The target was a sulfotransferase domain-containing protein from Candidatus Peregrinibacteria. Its site combined helices, strands and neighboring loops, and the binder was a 118-residue nanobody.

Target sequence: MAVLLSRSIFFHVPKTGGMWVRSALKNSGVPTHEIGNDMFRFKDTWELRHGIYHANVQDIHPQGRFTFAFVRNPLSWYQSQWAYQMRTGWVGKGPLVTDCRAENFQDFIRYCIKRLPGFLSQLYALYDVDFVGKYECLEEDLVRALHMAGEEFDEHALRNTPPENLGSQSADMNGKCEYTPELRAQLLASEREAVEKYGYGY

Starting nanobody: EVQLVESGGGLVQPGGSLTLSCAASGSISSSNYVAWYRQAPGKKRELVAGILGNGRTRYADSVKGRFTISRDNAKNSVYLQMNSLRAEDTAVYYCAVFELPFGGKDHWGQGTLVTVSS

Folding the sequences together gives this model.
């Protein structure tokens, strides 16, 4: 999914804070226009096999617009993804659902490492954008992206956007989505490309 | 604690040219986004030109074809060549550096005045 702005395009990477970003953009007064699958028919077999809508930059004509997306620490990304699938009942068609479904978080991680090694790194690589912000610095990196793009926006209103209530949903899963030290190391190794590229191993 | 100092501003007649310079007191990473902004009296500050670490440039529509941003990473300096100046280009021009990656700090200069007047 992508969001067209006046001078920029926001590419929504799953589980990297895109709901908060969309709320913050609305509060900031920047005009937004969502670009969905129906507007751009992407025939990437990888997207179809993995059940992930992929709106790469070449398929959306940016016409000089500044492009940006957010990434997230692989450890917390997989926790968020598992919690989401547990909450929603594993109903999608993506490879994390079809190949990695597990009622136990540690088994989920073992399946991801074995069956879809580097999945998140490959997902991030589909988003070749001008600026990559971090979920861990979401508000500041959104403001930076909008300034870099030259968007006219109400920064005060943006910064007053309420946090996503993800903590209360994740709190229902607290203690259920912990890594063992071995699995933590193995996941970081499996996602080494993302870890090194975005500095998450420190 | 990177400090940015703009220079090269002044009074110029319409159609004239100026080169703005921005010198950094500290090291600027080659990956940083560097930009010029301007603020005319009574108006909001606007992006004039930006240059990404990969060399990609962006310009405000009002300055395309007239202004050129460049950077010299060895000198920790950024330049704005302004040609075919117009009265509406009158503003205080600010250099900005956005430290990347990992949510680094943004740095702003104090500004240099450009006045385009007959």
């Amino acid at each position: 999914m992508a969001v067209l702005l006046s001078r920029s395009i926001f590419f929504h990477v799953p589980k990297t804070g895109g709901m908060w970003v969309r709320s913050a953009l609305k509060n900031s007064g920047v005009p937004t226009h969502e670009i969905g699958n129906d507007m751009f028919r992407f025939k990437d077999t990888w997207e179809l096999r993995h059940g992930i809508y992929h709106a790469n930059v070449q398929d959306i004509h940016p016409q000089g617009r500044f492009t940006f997306a957010f990434v997230r620490n692989p450890l917390s990304w997989y926790q968020s993804q598992w919690a989401y699938q547990m909450r929603t009942g594993w109903v999608g068609k993506g490879p994390l659902v079809t190949d990695c479904r597990a009622e136990n978080f540690q088994d989920f991680i073992r399946y991801c490492i074995k069956r879809l090694p580097g999945f998140l790194s490959q997902l991030y690589a589909l988003y070749d954008v001008d600026f990559v912000g971090k979920y861990e610095c979401l508000e500041e990196d959104l403001v930076r992206a909008l300034h870099m793009a030259g968007e006219e926006f109400d920064e005060h209103a943006l910064r007053n956007t309420p946090p996503e209530n993800l903590g209360s949903q994740s709190a229902d899963m607290n203690g259920k989505c912990e890594y063992t030290p071995e699995l933590r190391a193995q996941l970081l190794a499996s996602e080494r490309e993302a870890v090194e590229k975005y500095g998450y191993g420190y | 604690e990177v400090q940015l100092v703009e220079s090269g501003g002044g009074l110029v007649q319409p159609g004239g040219s100026l080169t703005l310079s921005c010198a950094a007191s500290g090291s600027i990473s080659s990956s940083n986004y560097v930009a010029w902004y301007r603020q005319a009296p009574g108006k909001k500050r606007e992006l004039v030109a930006g240059i990404l670490g990969n060399g990609r440039t962006r310009y405000a529509d009002s300055v395309k074809g007239r202004f050129t941003i460049s950077r010299d990473n060895a000198k920790n300096s950024v330049y704005l060549q302004m040609n075919s100046l117009r009265a509406e280009d009158t503003a205080v021009y600010y250099c900005a550096v956005f430290e990347l990656p990992f949510g680094g700090k943004d740095h702003w200069g104090q500004g240099t005045l450009v006045t385009v007047s007959s």

Numbering runs sequentially along each chain, not by an antibody scheme. The site offered the nonpolar F66, F131 and M148 alongside the charged D130, D141 and R144. All structures and binding changes were computed, and none was measured.

## Trial 1: position 103

The prediction for G to S at position 103, in CDR3, was favorable. Glycine had grazed target D141, whereas serine grazed R144, and binder F102 gained packing against target V132. Serine may have helped by restricting the flexible loop. The edit entered the parent sequence.

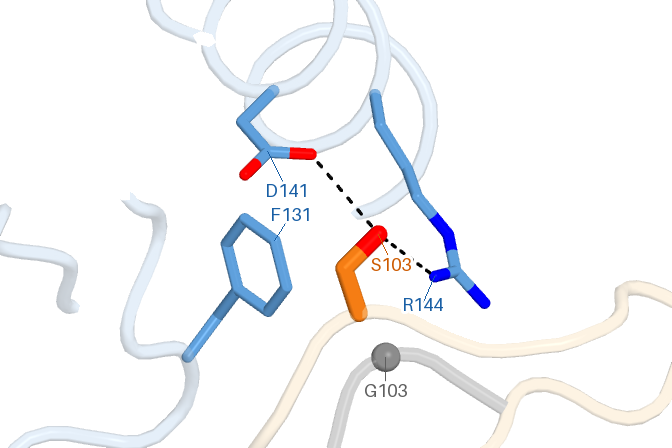
G to S at position 103 near target F131, D141 and R144, with the old residue overlaid in gray, the new in orange and the target's in blue. Dashes in these pictures mark polar contacts in a single prediction; the text follows the consensus of the predictions, so the two can differ.

## Trial 2: position 103

Changing S to Q at position 103 loosened the binder's predicted hold. Glutamine found no steady partner, binder F102 came off target V132, and binder R58 lost its hydrogen bond to the backbone of target G64. Serine stayed.

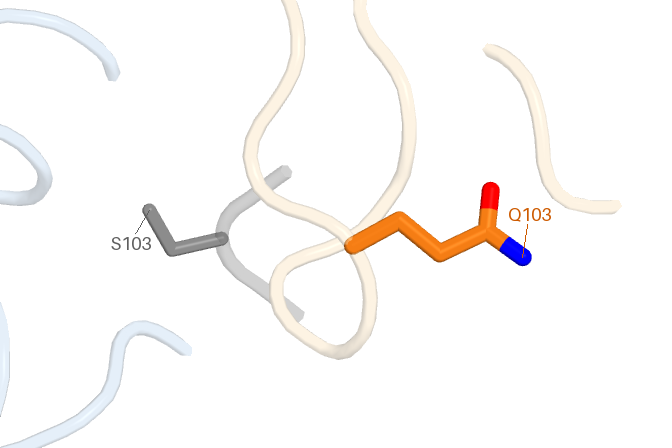
S to Q at position 103, with the old binder overlaid on the new pose.

## Trial 3: positions 31 and 100

Modeled here were S to A at position 31 and L to K at position 100, which together appeared to impair binding severely. In CDR1, S31 had made no steady contact, while L100 in CDR3 had packed against target F131 and M148. A charge in that greasy patch was plausibly costly, but no reliable pose emerged and neither edit was tested alone. Both were dropped.

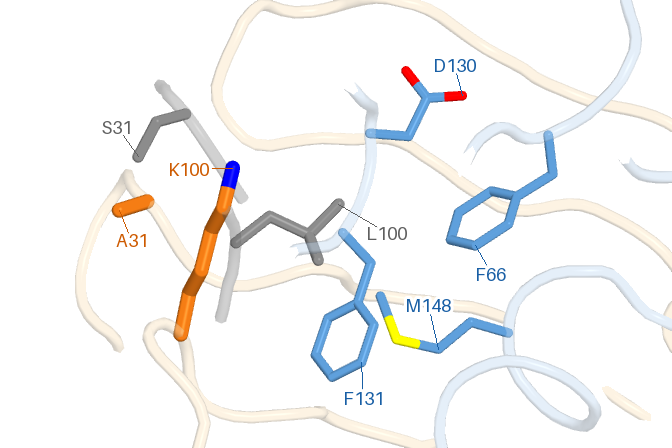
S to A at position 31 and L to K at position 100, with target F66, D130, F131 and M148.

## Trial 4: position 103

For S to R at position 103, the computed effect on binding was essentially null. Where serine had brushed target R144, arginine lay against C137 and D141 and formed a salt bridge with the latter. Packing on target F66 passed from binder R58 to L100. The new contacts brought no net benefit, and serine remained.

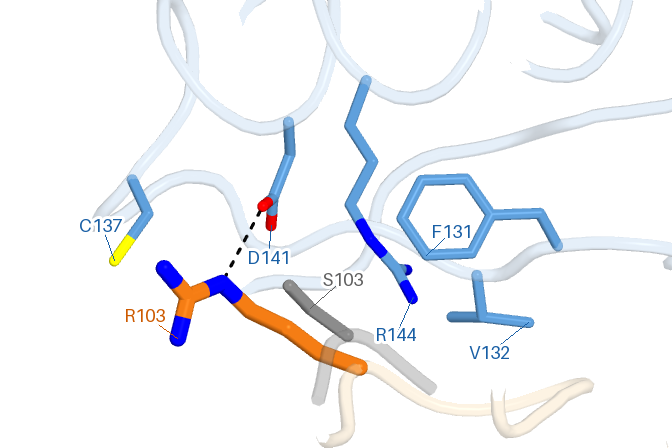
S to R at position 103, with target C137, D141 and R144.

## Trial 5: position 58

Changing R to F at position 58, in CDR2, tightened the predicted hold. Arginine had hydrogen-bonded to the target backbone at R7, G64, M148 and A149 and rested against F66 and A149. Phenylalanine kept only the F66 contact, and binder Y33 now joined it there. An aromatic cluster apparently suited this patch better than a charged group that had to shed water. The parent sequence took F58.

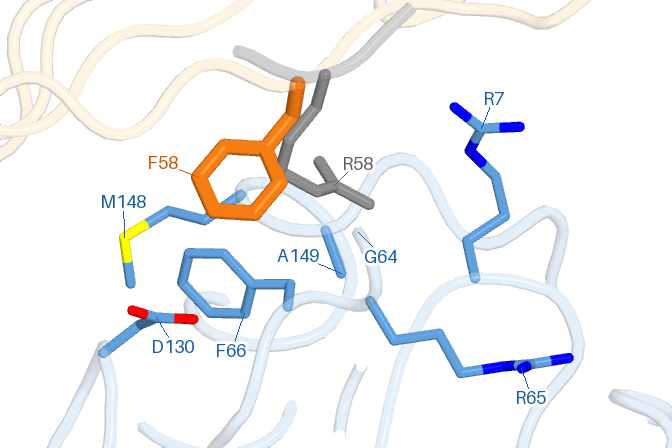
R to F at position 58, with target R7, G64, F66, M148 and A149.

## Trial 6: position 33

Modeling Y to F at position 33, in CDR1, suggested greatly impaired binding. Removing the hydroxyl removed the hydrogen bond to the backbone of target M148. The ring still met M148 but left F66, and framework K44 lost a hydrogen bond to the backbone of target F153. Any of these losses could have contributed. Tyrosine was retained.

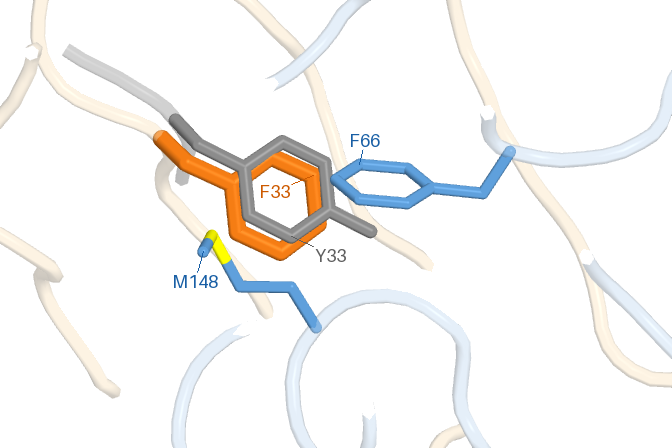
Y to F at position 33, with target F66 and M148.

## Trial 7: position 99

The predicted effect of E to D at position 99, in CDR3, was unfavorable. The glutamate's backbone had hydrogen-bonded to target R144, which aspartate only skimmed. Since the charge was unchanged, the shorter side chain may have altered how the loop sat. E99 stayed.

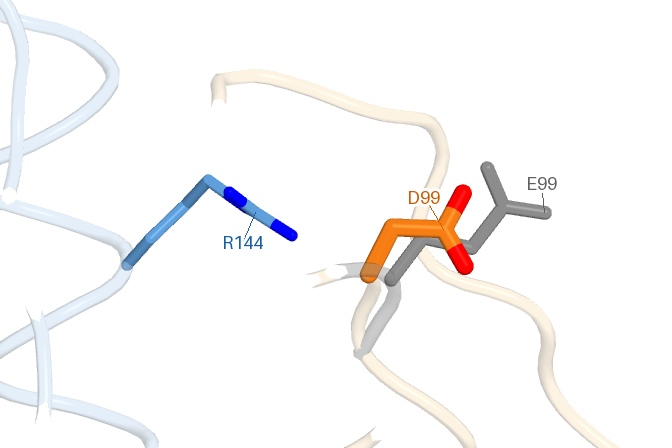
E to D at position 99, with target R144.

## Trial 8: positions 98 and 106

With F to L at position 98 and D to G at position 106, the predicted hold became far looser. These CDR3 residues had gripped one target helix, F98 by packing against M148 and D106 through a salt bridge to R144. The variant could not be placed reliably, and the damage could not be assigned to either edit. Neither was kept.

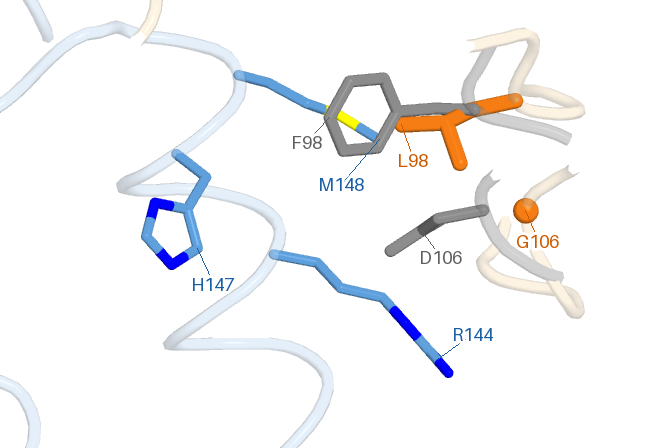
F to L at position 98 and D to G at position 106, with target R144, H147 and M148.

## Trial 9: position 101

Modeled next was P to S at position 101, in CDR3, which appeared to leave binding about the same. Proline had only brushed target V132, and serine made no lasting contact, suggesting that the rigid ring contributed little. The parent sequence was unchanged.

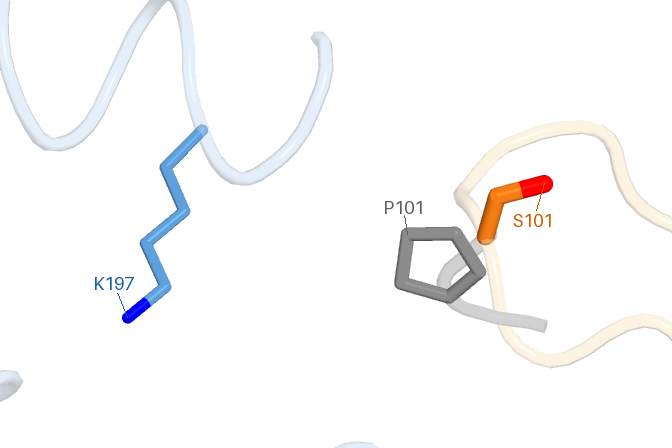
P to S at position 101, with target K197.

## Trial 10: position 104

The prediction for G to W at position 104, in CDR3, was strongly unfavorable. Glycine had lightly touched target R144, and tryptophan merely grazed K134 as well. Binder E99 and D106 lost their bonds to R144, as did K44 to target F153. New contacts with target R65 and V132 did not compensate. The bulky ring probably disturbed the arrangement around R144, and glycine stayed.

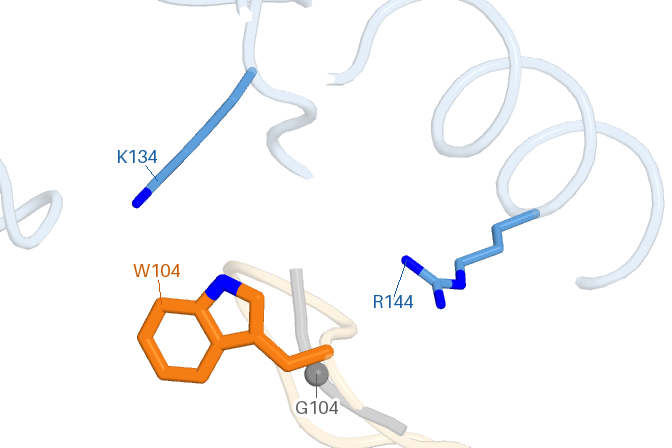
G to W at position 104, with target K134 and R144.

## Trial 11: position 56

Changing R to Y at position 56, in CDR2, left the computed hold much looser. Arginine had formed a salt bridge with target D130 and a hydrogen bond to the backbone of R65, whereas tyrosine barely reached Q63. The pose shifted, with CDR3 gaining contacts at target F131 and V132 but losing a hydrogen bond to R144. The charge pair had likely helped position the nanobody, and R56 was kept.

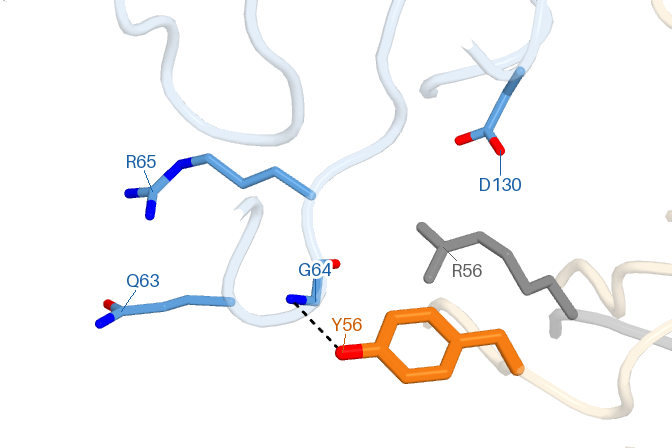
R to Y at position 56, with target Q63, R65 and D130.

## Trial 12: position 103

When S to W at position 103 was modeled, it appeared to impair binding sharply. Serine had sat lightly against target K134, C137, D141 and R144. Tryptophan leaned on K134, but binder E99 and K44 lost their hydrogen bonds to target R144 and F153. Because the long, flexible arginine had been tolerated earlier, rigid bulk may have been the problem. The edit was discarded.

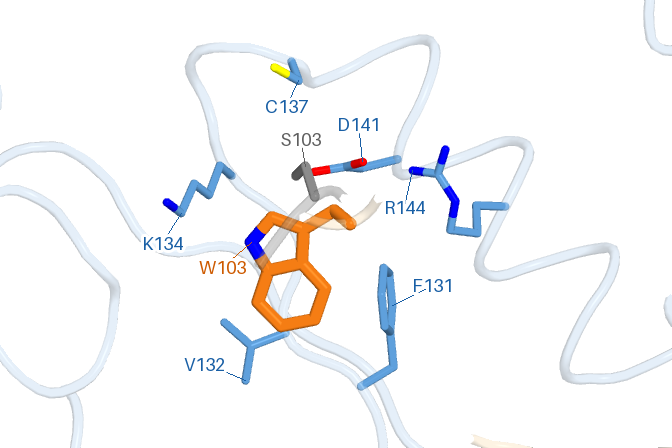
S to W at position 103, with target K134, C137, D141 and R144.

## Trial 13: position 58

For F to W at position 58, the computed effect was highly unfavorable. Both rings met target F66, but with tryptophan, binder Y33 came off F66, L52 came off target D130, and E99 lost its bond to target R144. Despite new CDR3 contacts, the larger ring seemed to unsettle its neighbors. F58 remained.

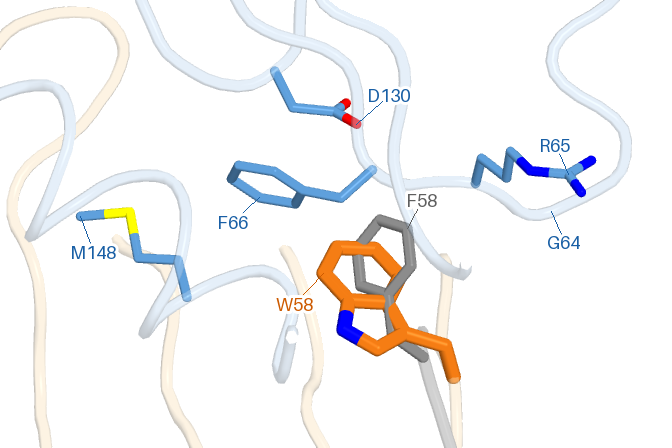
F to W at position 58, with target F66, D130 and M148.

## Trial 14: positions 101 and 102

Changing P to I at position 101 and F to G at position 102 made the predicted hold tighter. Proline had grazed target V132, and phenylalanine had covered Y198 and G199. Now isoleucine packed against target K197 and Y198, while binder G102 and L100 both formed backbone-to-backbone hydrogen bonds with V132.

The backbones of binder S103 and G104 also bonded to target D141 and R144, respectively, although E99 and K44 lost their hydrogen bonds and L100 left target F131. The loop seemed to have resettled along the target strand, with neither edit separable from the other. Both entered the parent sequence.

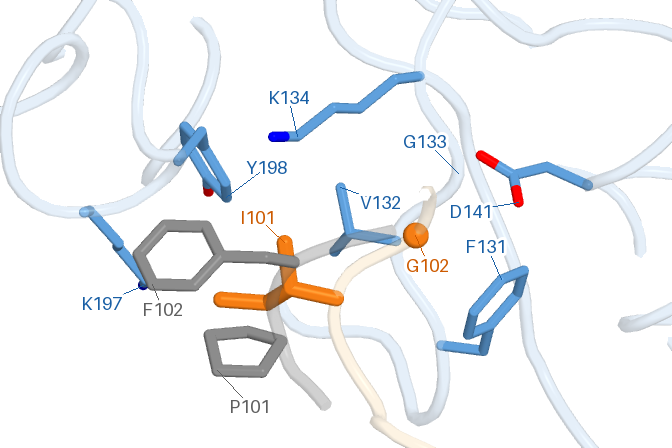
P to I at position 101 and F to G at position 102, old binder overlaid on the new pose, with target V132, D141, K197 and Y198.

## Trial 15: position 100

In the model, L to H at position 100 appeared to leave binding largely unaffected. Histidine preserved leucine's backbone pairing with target V132 and added packing and a hydrogen bond at D130. Binder G104 lost its bond to target R144, perhaps offsetting the gain. Leucine stayed.

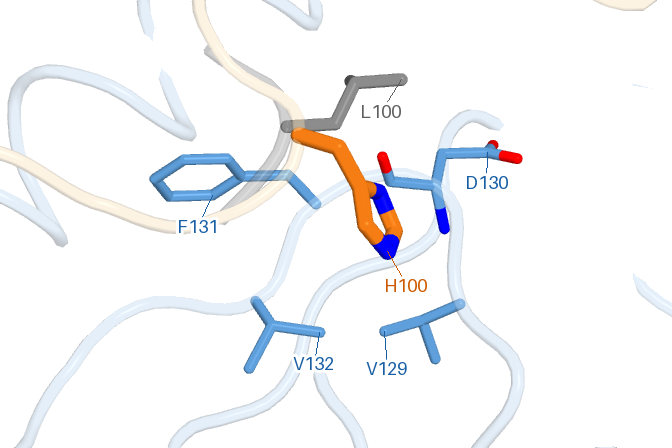
L to H at position 100, with target D130, F131 and V132.

## Trial 16: position 33

On the updated parent sequence, the predicted effect of Y to F at position 33 was roughly null. The hydrogen bond to target M148 vanished again, but this time the ring stayed against both F66 and M148. This suggested that the penalty in trial 6 had depended on surrounding contacts more than on the hydroxyl alone. Tyrosine was retained.

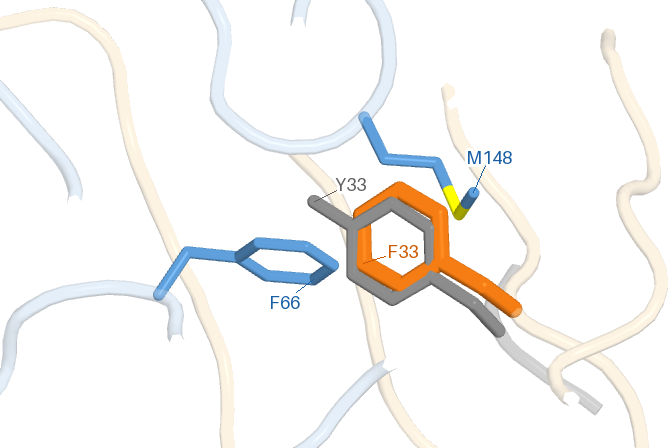
Y to F at position 33, beside target F66 and M148.

## The resulting design

The best design came from trial 14 and carried S103, F58, I101 and G102. It was predicted to bind far better than the starting nanobody, with a confidently modeled interface.

Final sequence: EVQLVESGGGLVQPGGSLTLSCAASGSISSSNYVAWYRQAPGKKRELVAGILGNGRTFYADSVKGRFTISRDNAKNSVYLQMNSLRAEDTAVYYCAVFELIGSGKDHWGQGTLVTVSS

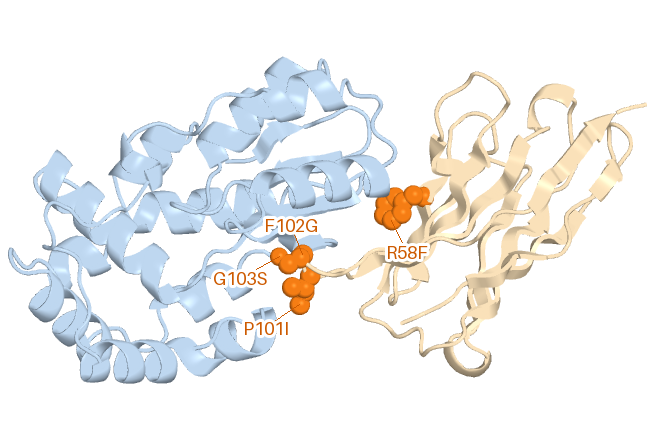
The whole final complex, with the target in pale blue, the binder in pale orange and side chains that differ from the start as orange spheres.

The predictions favored aromatic binder residues over target F66 and M148: phenylalanine at 58, the retained F98, and tyrosine at 33, where phenylalanine was tolerated in only one background. Salt bridges flanked this patch, from binder R56 to target D130 and from binder D106 to target R144, although positions 98 and 106 were only tested together. Framework Y37, L47 and D61 met target H147, G150 and R7 but were never varied.

In CDR3, the predictions favored a backbone able to pair with target V132, with leucine or histidine at 100, isoleucine at 101 together with glycine at 102, serine at 103 and glycine at 104. They disfavored tryptophan at 58, 103 or 104, glutamine at 103, tyrosine at 56, aspartate at 99 and possibly lysine at 100.